The target was a DNA-binding helix-turn-helix protein from Coprococcus comes.

Target sequence: MCIITFYGKQYLSMKILLSKIMYEHNLSIRQVALICGLSPATIQKVMKEGSNPTIRTLAMISKGLKVPITDLFDLEE

Starting nanobody, numbered sequentially along the chain: EVQLVESGGGVVQPGGSLRLSCVASRIDVSKSIMAWYRQTPGNQRDWLATIWRGGSLMYADSVKGRFTVSRDNAKNTVYLQMNSLRPEDTALYYCRDLKYDYWGQGTLVTVSS

Here is the predicted structure of the unmutated complex.
Amino acid sequence: MCIITFYGKQYLSMKILLSKIMYEHNLSIRQVALICGLSPATIQKVMKEGSNPTIRTLAMISKGLKVPITDLFDLEE
Amino acid sequence: EVQLVESGGGVVQPGGSLRLSCVASRIDVSKSIMAWYRQTPGNQRDWLATIWRGGSLMYADSVKGRFTVSRDNAKNTVYLQMNSLRPEDTALYYCRDLKYDYWGQGTLVTVSS
């Protein structure tokens, strides 16, 4: 996770863990989309480096995959 | 440095049970995403089970109903209870901190036919 700095200030960077979770648990984009009631395009967007999904989207993924919402992301220091 | 030490492996007859332990140091298992994997020679490590920070559990289909993951926060230890063992469960079993990618050295489970 890269910390983005602007005029010497550090911005809190949010790292989305969905791609890692899918890789480590052998879940495909189509499976996650189906389970979570989201489009494959939405899942792909969330998986991209630097994505900033809405809380609603993370909540839908959390509910579908039965992964605590707080385990879907990390805040970098 | 972080260490994960697995134990409890051994030789068991088909249908038997074993309980594996993974003792952690320098990390707090209650605040970690912990997982169990196994590996046979010449193959990738296969994911078996995950215990999420909030205590939710996830299992691979191949072990669901036979294996149970749990943790004891006071002992900083994660367990894998393995029941109804089969010869195909013979493997080297690893625990892992999923977030920081720390691995133990593994404990060997052999299920004799």

All structures and all rises or falls in binding were predicted by computation, and none was checked by measurement.

## Step 1: R53H

R53H sent computed binding sharply down. In the starting design, R53 of the binder's CDR2 formed salt bridges with target D71 and D74, packed against D71 and hydrogen-bonded to the backbone of T70. Histidine is shorter and mostly uncharged, so it probably could not maintain this network. The variant could not be placed reliably on the target.

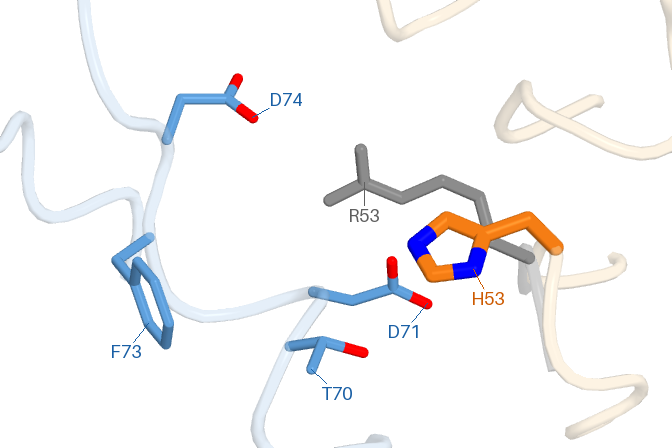
R53H is overlaid on the earlier design's pose near target T70, D71, F73 and D74, with the old side chain gray, the new one orange and target residues blue. Each close-up shows one of several predicted models, with close polar atoms joined by dashes; the text goes by what most predictions agree on, which may be fewer bonds.

## Step 2: R53W

Tryptophan at the same position, R53W, was inferior to the starting design by the score. Its ring offers ample packing surface but no positive charge for target D71 and D74. The binding mode became uncertain, and bulk appeared to be a poor replacement for the salt bridges.

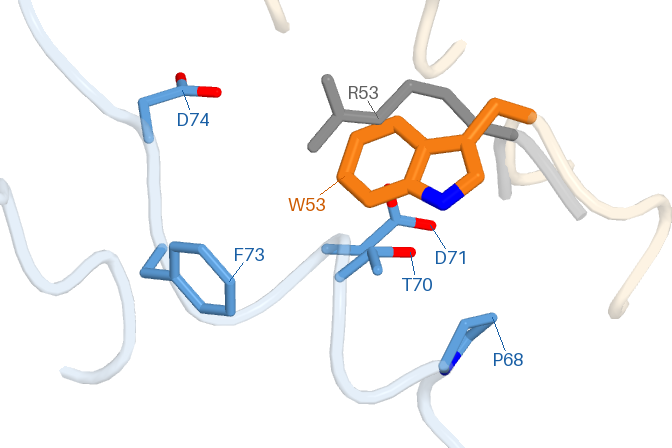
R53W is overlaid on the earlier pose beside target P68, T70, D71, F73 and D74.

## Step 3: S56D

With S56D, computed binding fell steeply. S56 in CDR2 had rested against target P68, whose nonpolar ring cannot compensate a carboxylate for lost water. The added charge may also have been unwelcome near the target's acidic patch, although the model was too uncertain to show this.

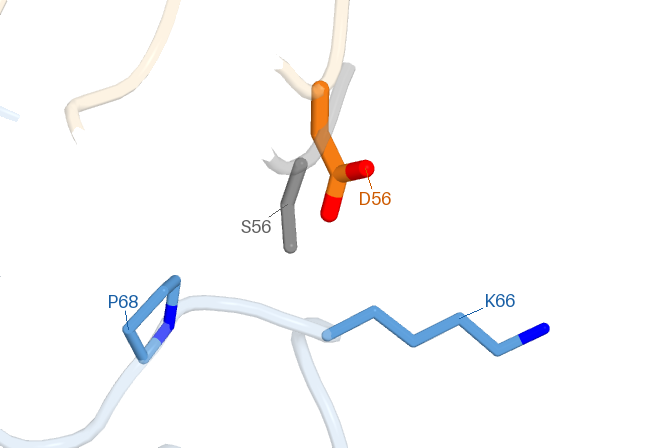
S56D is shown with target K66 and P68.

## Step 4: R53K+L98R

The pair R53K+L98R scored far below the working design, still the starting sequence, and yielded no dependable complex. Lysine kept the charge at position 53 but lacked arginine's broad array of hydrogen-bond donors. L98 in CDR3 had packed on target E24 and bonded through its backbone to K20, so an arginine there might have met repulsion from that lysine. Either substitution could have caused the loss.

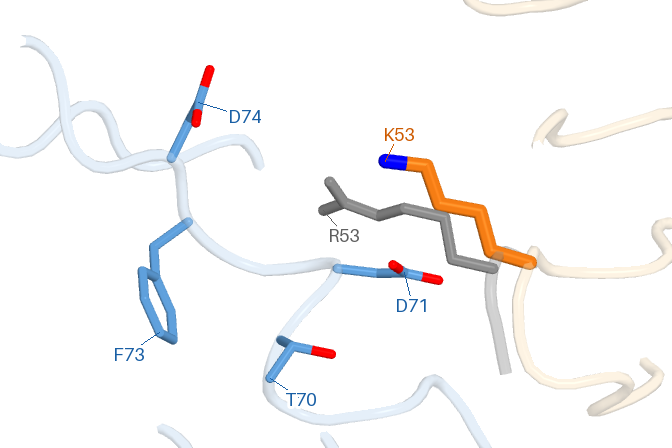
R53K is shown with target T70, D71, F73 and D74.

## Step 5: K99W

Computed binding dropped a long way with K99W. The CDR3 lysine had lain against target D74 and formed a salt bridge with it, a pairing that neutral tryptophan cannot make. The new orientation was unresolved, but the result suggested that this aspartate was best met by a positive charge.

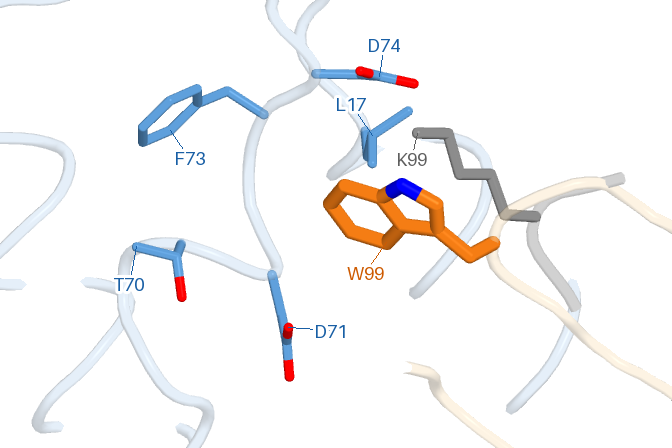
K99W is shown among target L17, T70, D71, F73 and D74.

## Step 6: I33R+W52Y

I33R+W52Y lowered computed binding. I33 in CDR1 had packed on target D71, while W52 in CDR2 had spread across target I21, H25, V67, P68 and D71. Tyrosine would cover less of this largely nonpolar surface, and any attraction between R33 and D71 was not enough to give a net gain. No trustworthy pose emerged, and the two effects could not be separated.

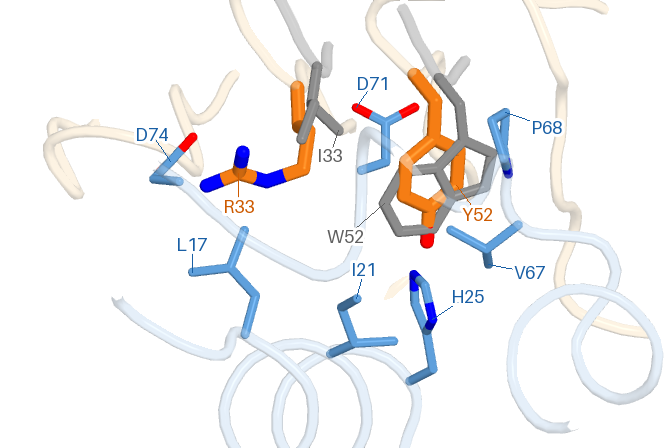
I33R and W52Y are shown with target L17, I21, H25, V67, P68, D71 and D74.

## Step 7: I33E

By the score, I33E was inferior to the working design. It put a carboxylate where a branched hydrocarbon had touched target D71. Lost packing and repulsion between the two acids were both plausible causes, though the variant's contacts could not be established.

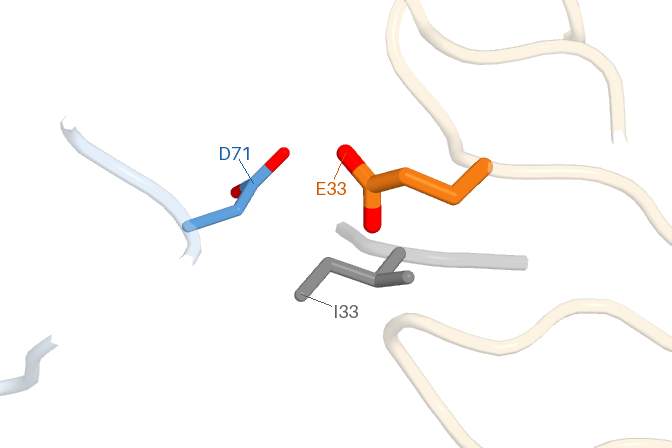
I33E is shown beside target D71.

## Step 8: R53Q

A large fall in computed binding followed R53Q, and the complex was poorly defined. Glutamine can donate hydrogen bonds, but it cannot form salt bridges with target D71 and D74. Together with histidine and tryptophan, it suggested that this position needed arginine's charge and reach.

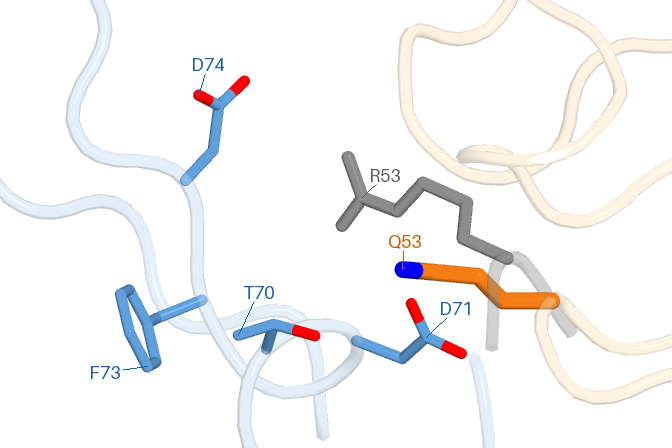
R53Q is shown with target T70, D71, F73 and D74.

## Step 9: G54A

G54A sent computed binding sharply up and became the working design. Glycine at this CDR2 position had only grazed target P68 and D71, whereas alanine packed against P68. The methyl group probably filled a small gap beside the proline and may also have stiffened the loop. In this model, binder R53 also bonded to the backbone of target F73. The gain came even though binder M58 lost its packing on target H25 and binder S56 now only brushed P68.

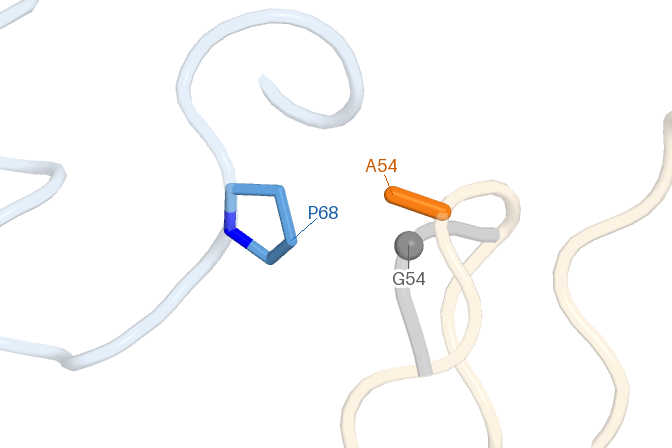
G54A is shown beside target P68.

## Step 10: I33Y

Introduced into the G54A design, I33Y was markedly inferior by the score. The compact isoleucine had packed on target D71, and a long, rigid aromatic side chain may not have fitted the same space. Crowding remained an inference because the variant had no well-supported pose.

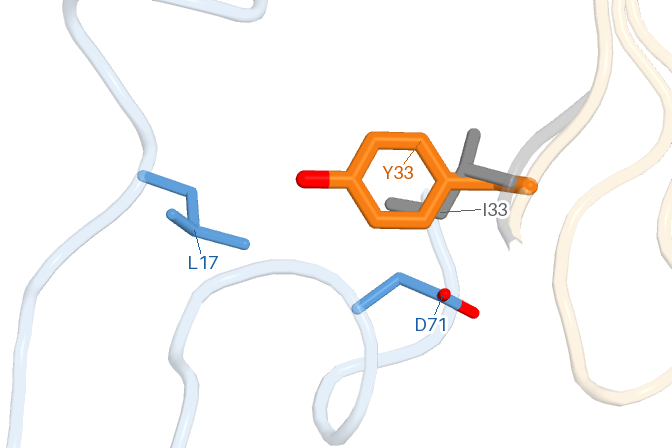
I33Y is overlaid on the earlier pose near target L17 and D71.

## Step 11: W52M

Computed binding went down heavily with W52M, and the nanobody's placement became doubtful. Methionine is hydrophobic, but its thin, flexible chain could hardly span target I21, H25, V67, P68 and D71 as the tryptophan had. The size and flatness of the ring therefore seemed to matter as well as its nonpolar character.

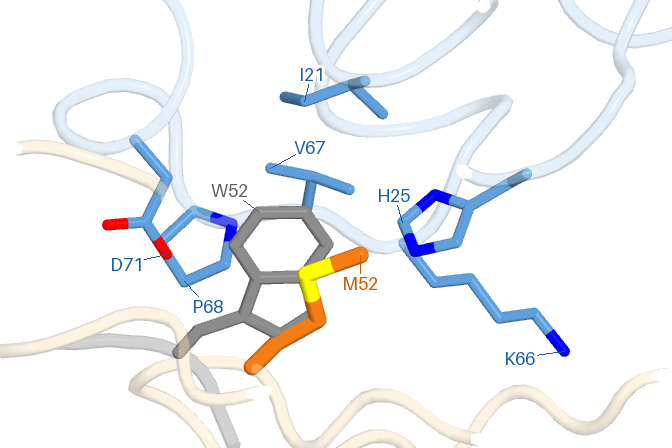
W52M is shown with target I21, H25, K66, V67, P68 and D71.

## Step 12: R53K+A54Y

R53K+A54Y fell well short of the working design in computed binding. Lysine was unlikely to bridge target D71 and D74 while also reaching the T70 and F73 backbone, and tyrosine may have overfilled the space beside P68 that suited alanine. With both changes present and no credible complex, neither could be singled out.

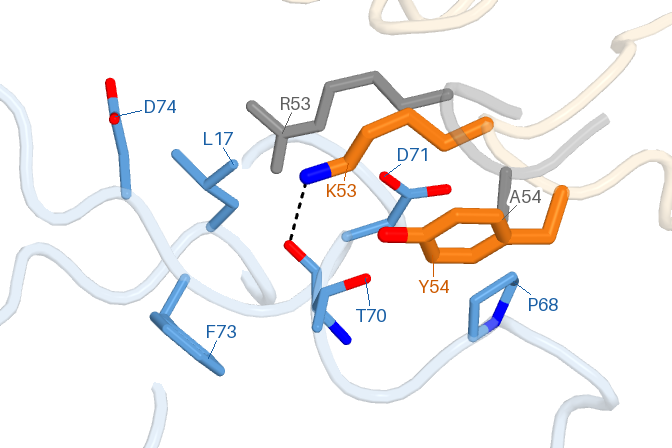
R53K and A54Y are shown with target L17, P68, T70, D71, F73 and D74.

## Step 13: I33L+S56G

The score placed I33L+S56G far below the working design. Leucine branches differently from the isoleucine that had packed on target D71, and glycine removed a side chain at the margin of P68, perhaps loosening CDR2. The variant's geometry was uncertain, and these modest earlier contacts did not explain so large a loss.

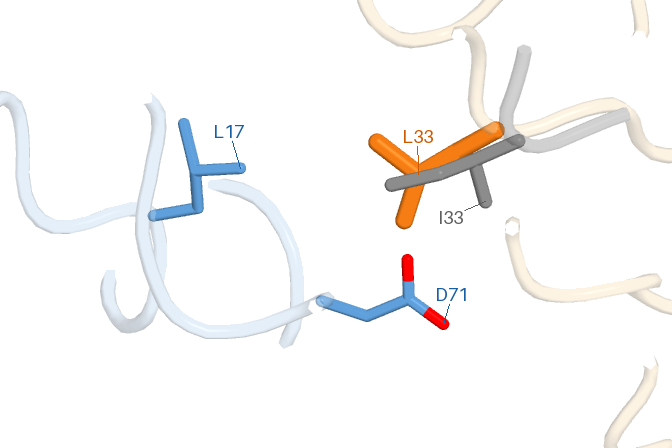
I33L is shown with target L17 and D71.

## Step 14: S56L+R96N

With S56L+R96N, computed binding declined greatly and no binding mode stood out. R96 in CDR3 had formed a salt bridge with target E24 while lying close to the like-charged K20. Asparagine would remove the repulsion but also the bridge, and leucine added bulk where S56 had scarcely met target P68. Their separate contributions were unknown.

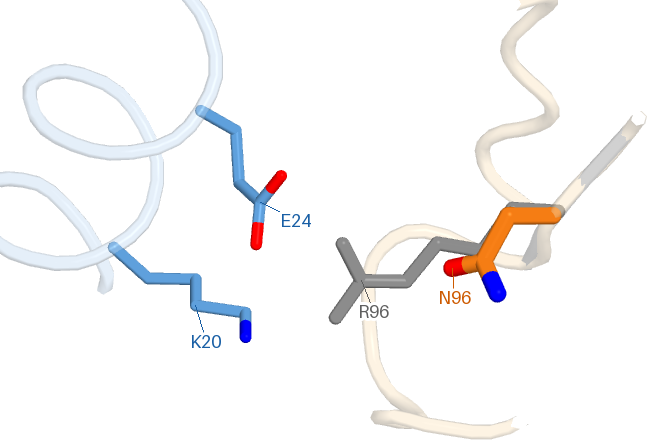
R96N is overlaid on the earlier pose near target K20 and E24.

## Step 15: R96Y

The single substitution R96Y was much inferior by the score, again without a reliable pose. Like asparagine, tyrosine gave up the charge that had paired with target E24. That salt bridge was apparently worth more than relief from the nearby K20.

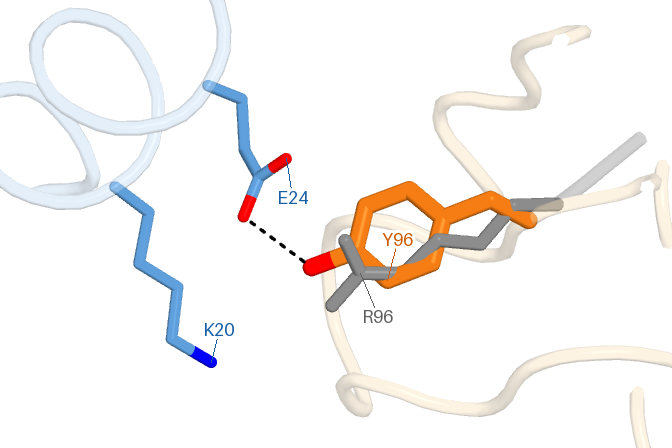
R96Y is shown with target K20 and E24.

## Step 16: L57T

L57T raised computed binding and was carried forward with G54A. Neither leucine nor threonine at this CDR2 position touched the target consistently, but the backbone of binder A54 gained a hydrogen bond to target D71. The β-branched threonine may have acted indirectly by adjusting the strand that supports the loop.

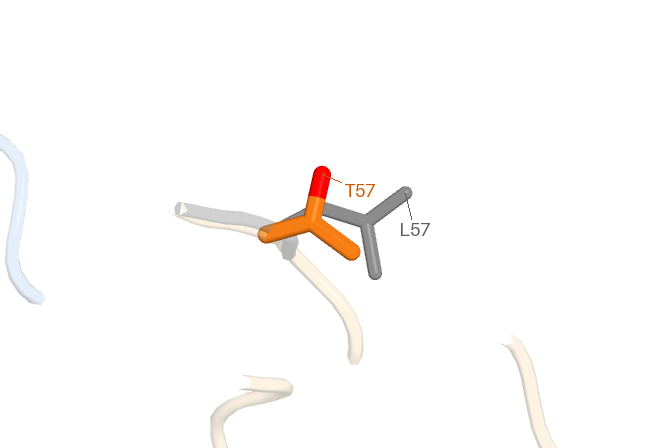
L57T is shown with no target residue close enough to draw.

## Step 17: D28I+S32K

Computed binding went up with D28I+S32K, and both substitutions joined the working design. These CDR1 positions made no persistent target contact before or after, so direct interactions did not account for the gain. The more positive net charge may have suited the target's acidic patch, or the loop's shape may have shifted. Neither substitution was tried alone.

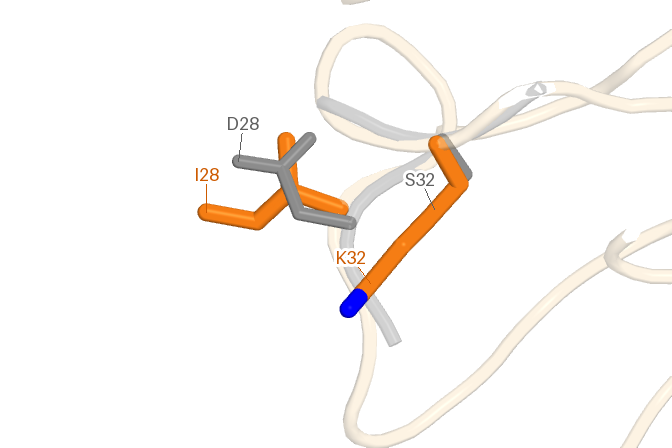
D28I and S32K are shown with no target residue close enough to draw.

## What the target favored

The best design carried D28I+S32K+G54A+L57T. It was far superior to the starting nanobody by the score, and its interface was predicted with confidence.

Final sequence: EVQLVESGGGVVQPGGSLRLSCVASRIIVSKKIMAWYRQTPGNQRDWLATIWRAGSTMYADSVKGRFTVSRDNAKNTVYLQMNSLRPEDTALYYCRDLKYDYWGQGTLVTVSS

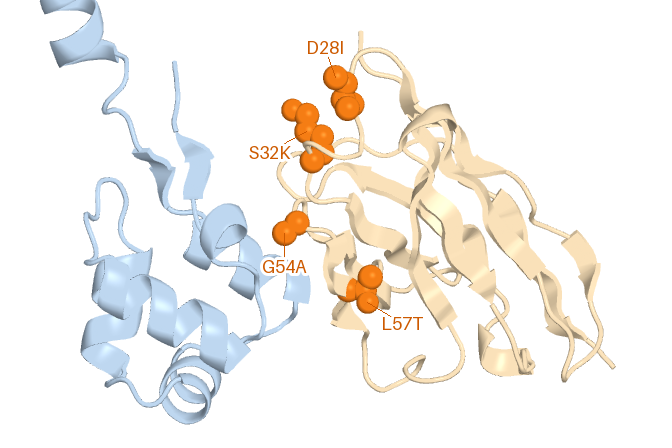
The final complex is shown with the target pale blue, the binder pale orange and the side chains that differ from the start as orange spheres.

The predictions favored positive side chains opposite the target's acids: binder R53 for D71, D74 and the neighboring backbone, K99 for D74, and R96 for E24. They also favored a broad aromatic, W52, over the target surface formed by I21, H25, V67 and P68, with compact packing from I33 on D71 and A54 on P68. In the final model, binder Y37 and T50 hydrogen-bonded to target E24 and H25, respectively, and W47 and M58 packed on H25, although these positions were never varied. Binder L98 packed on target E24, and K99 also lay against L17.

The predictions disfavored removing the charge at binder positions 53, 96 or 99, shrinking W52, placing an acid at 33 or 56, and putting an aromatic ring at 33. Computed binding was best served by keeping the established contact residues, adding a small nonpolar group beside target P68, and adjusting CDR positions outside the direct interface.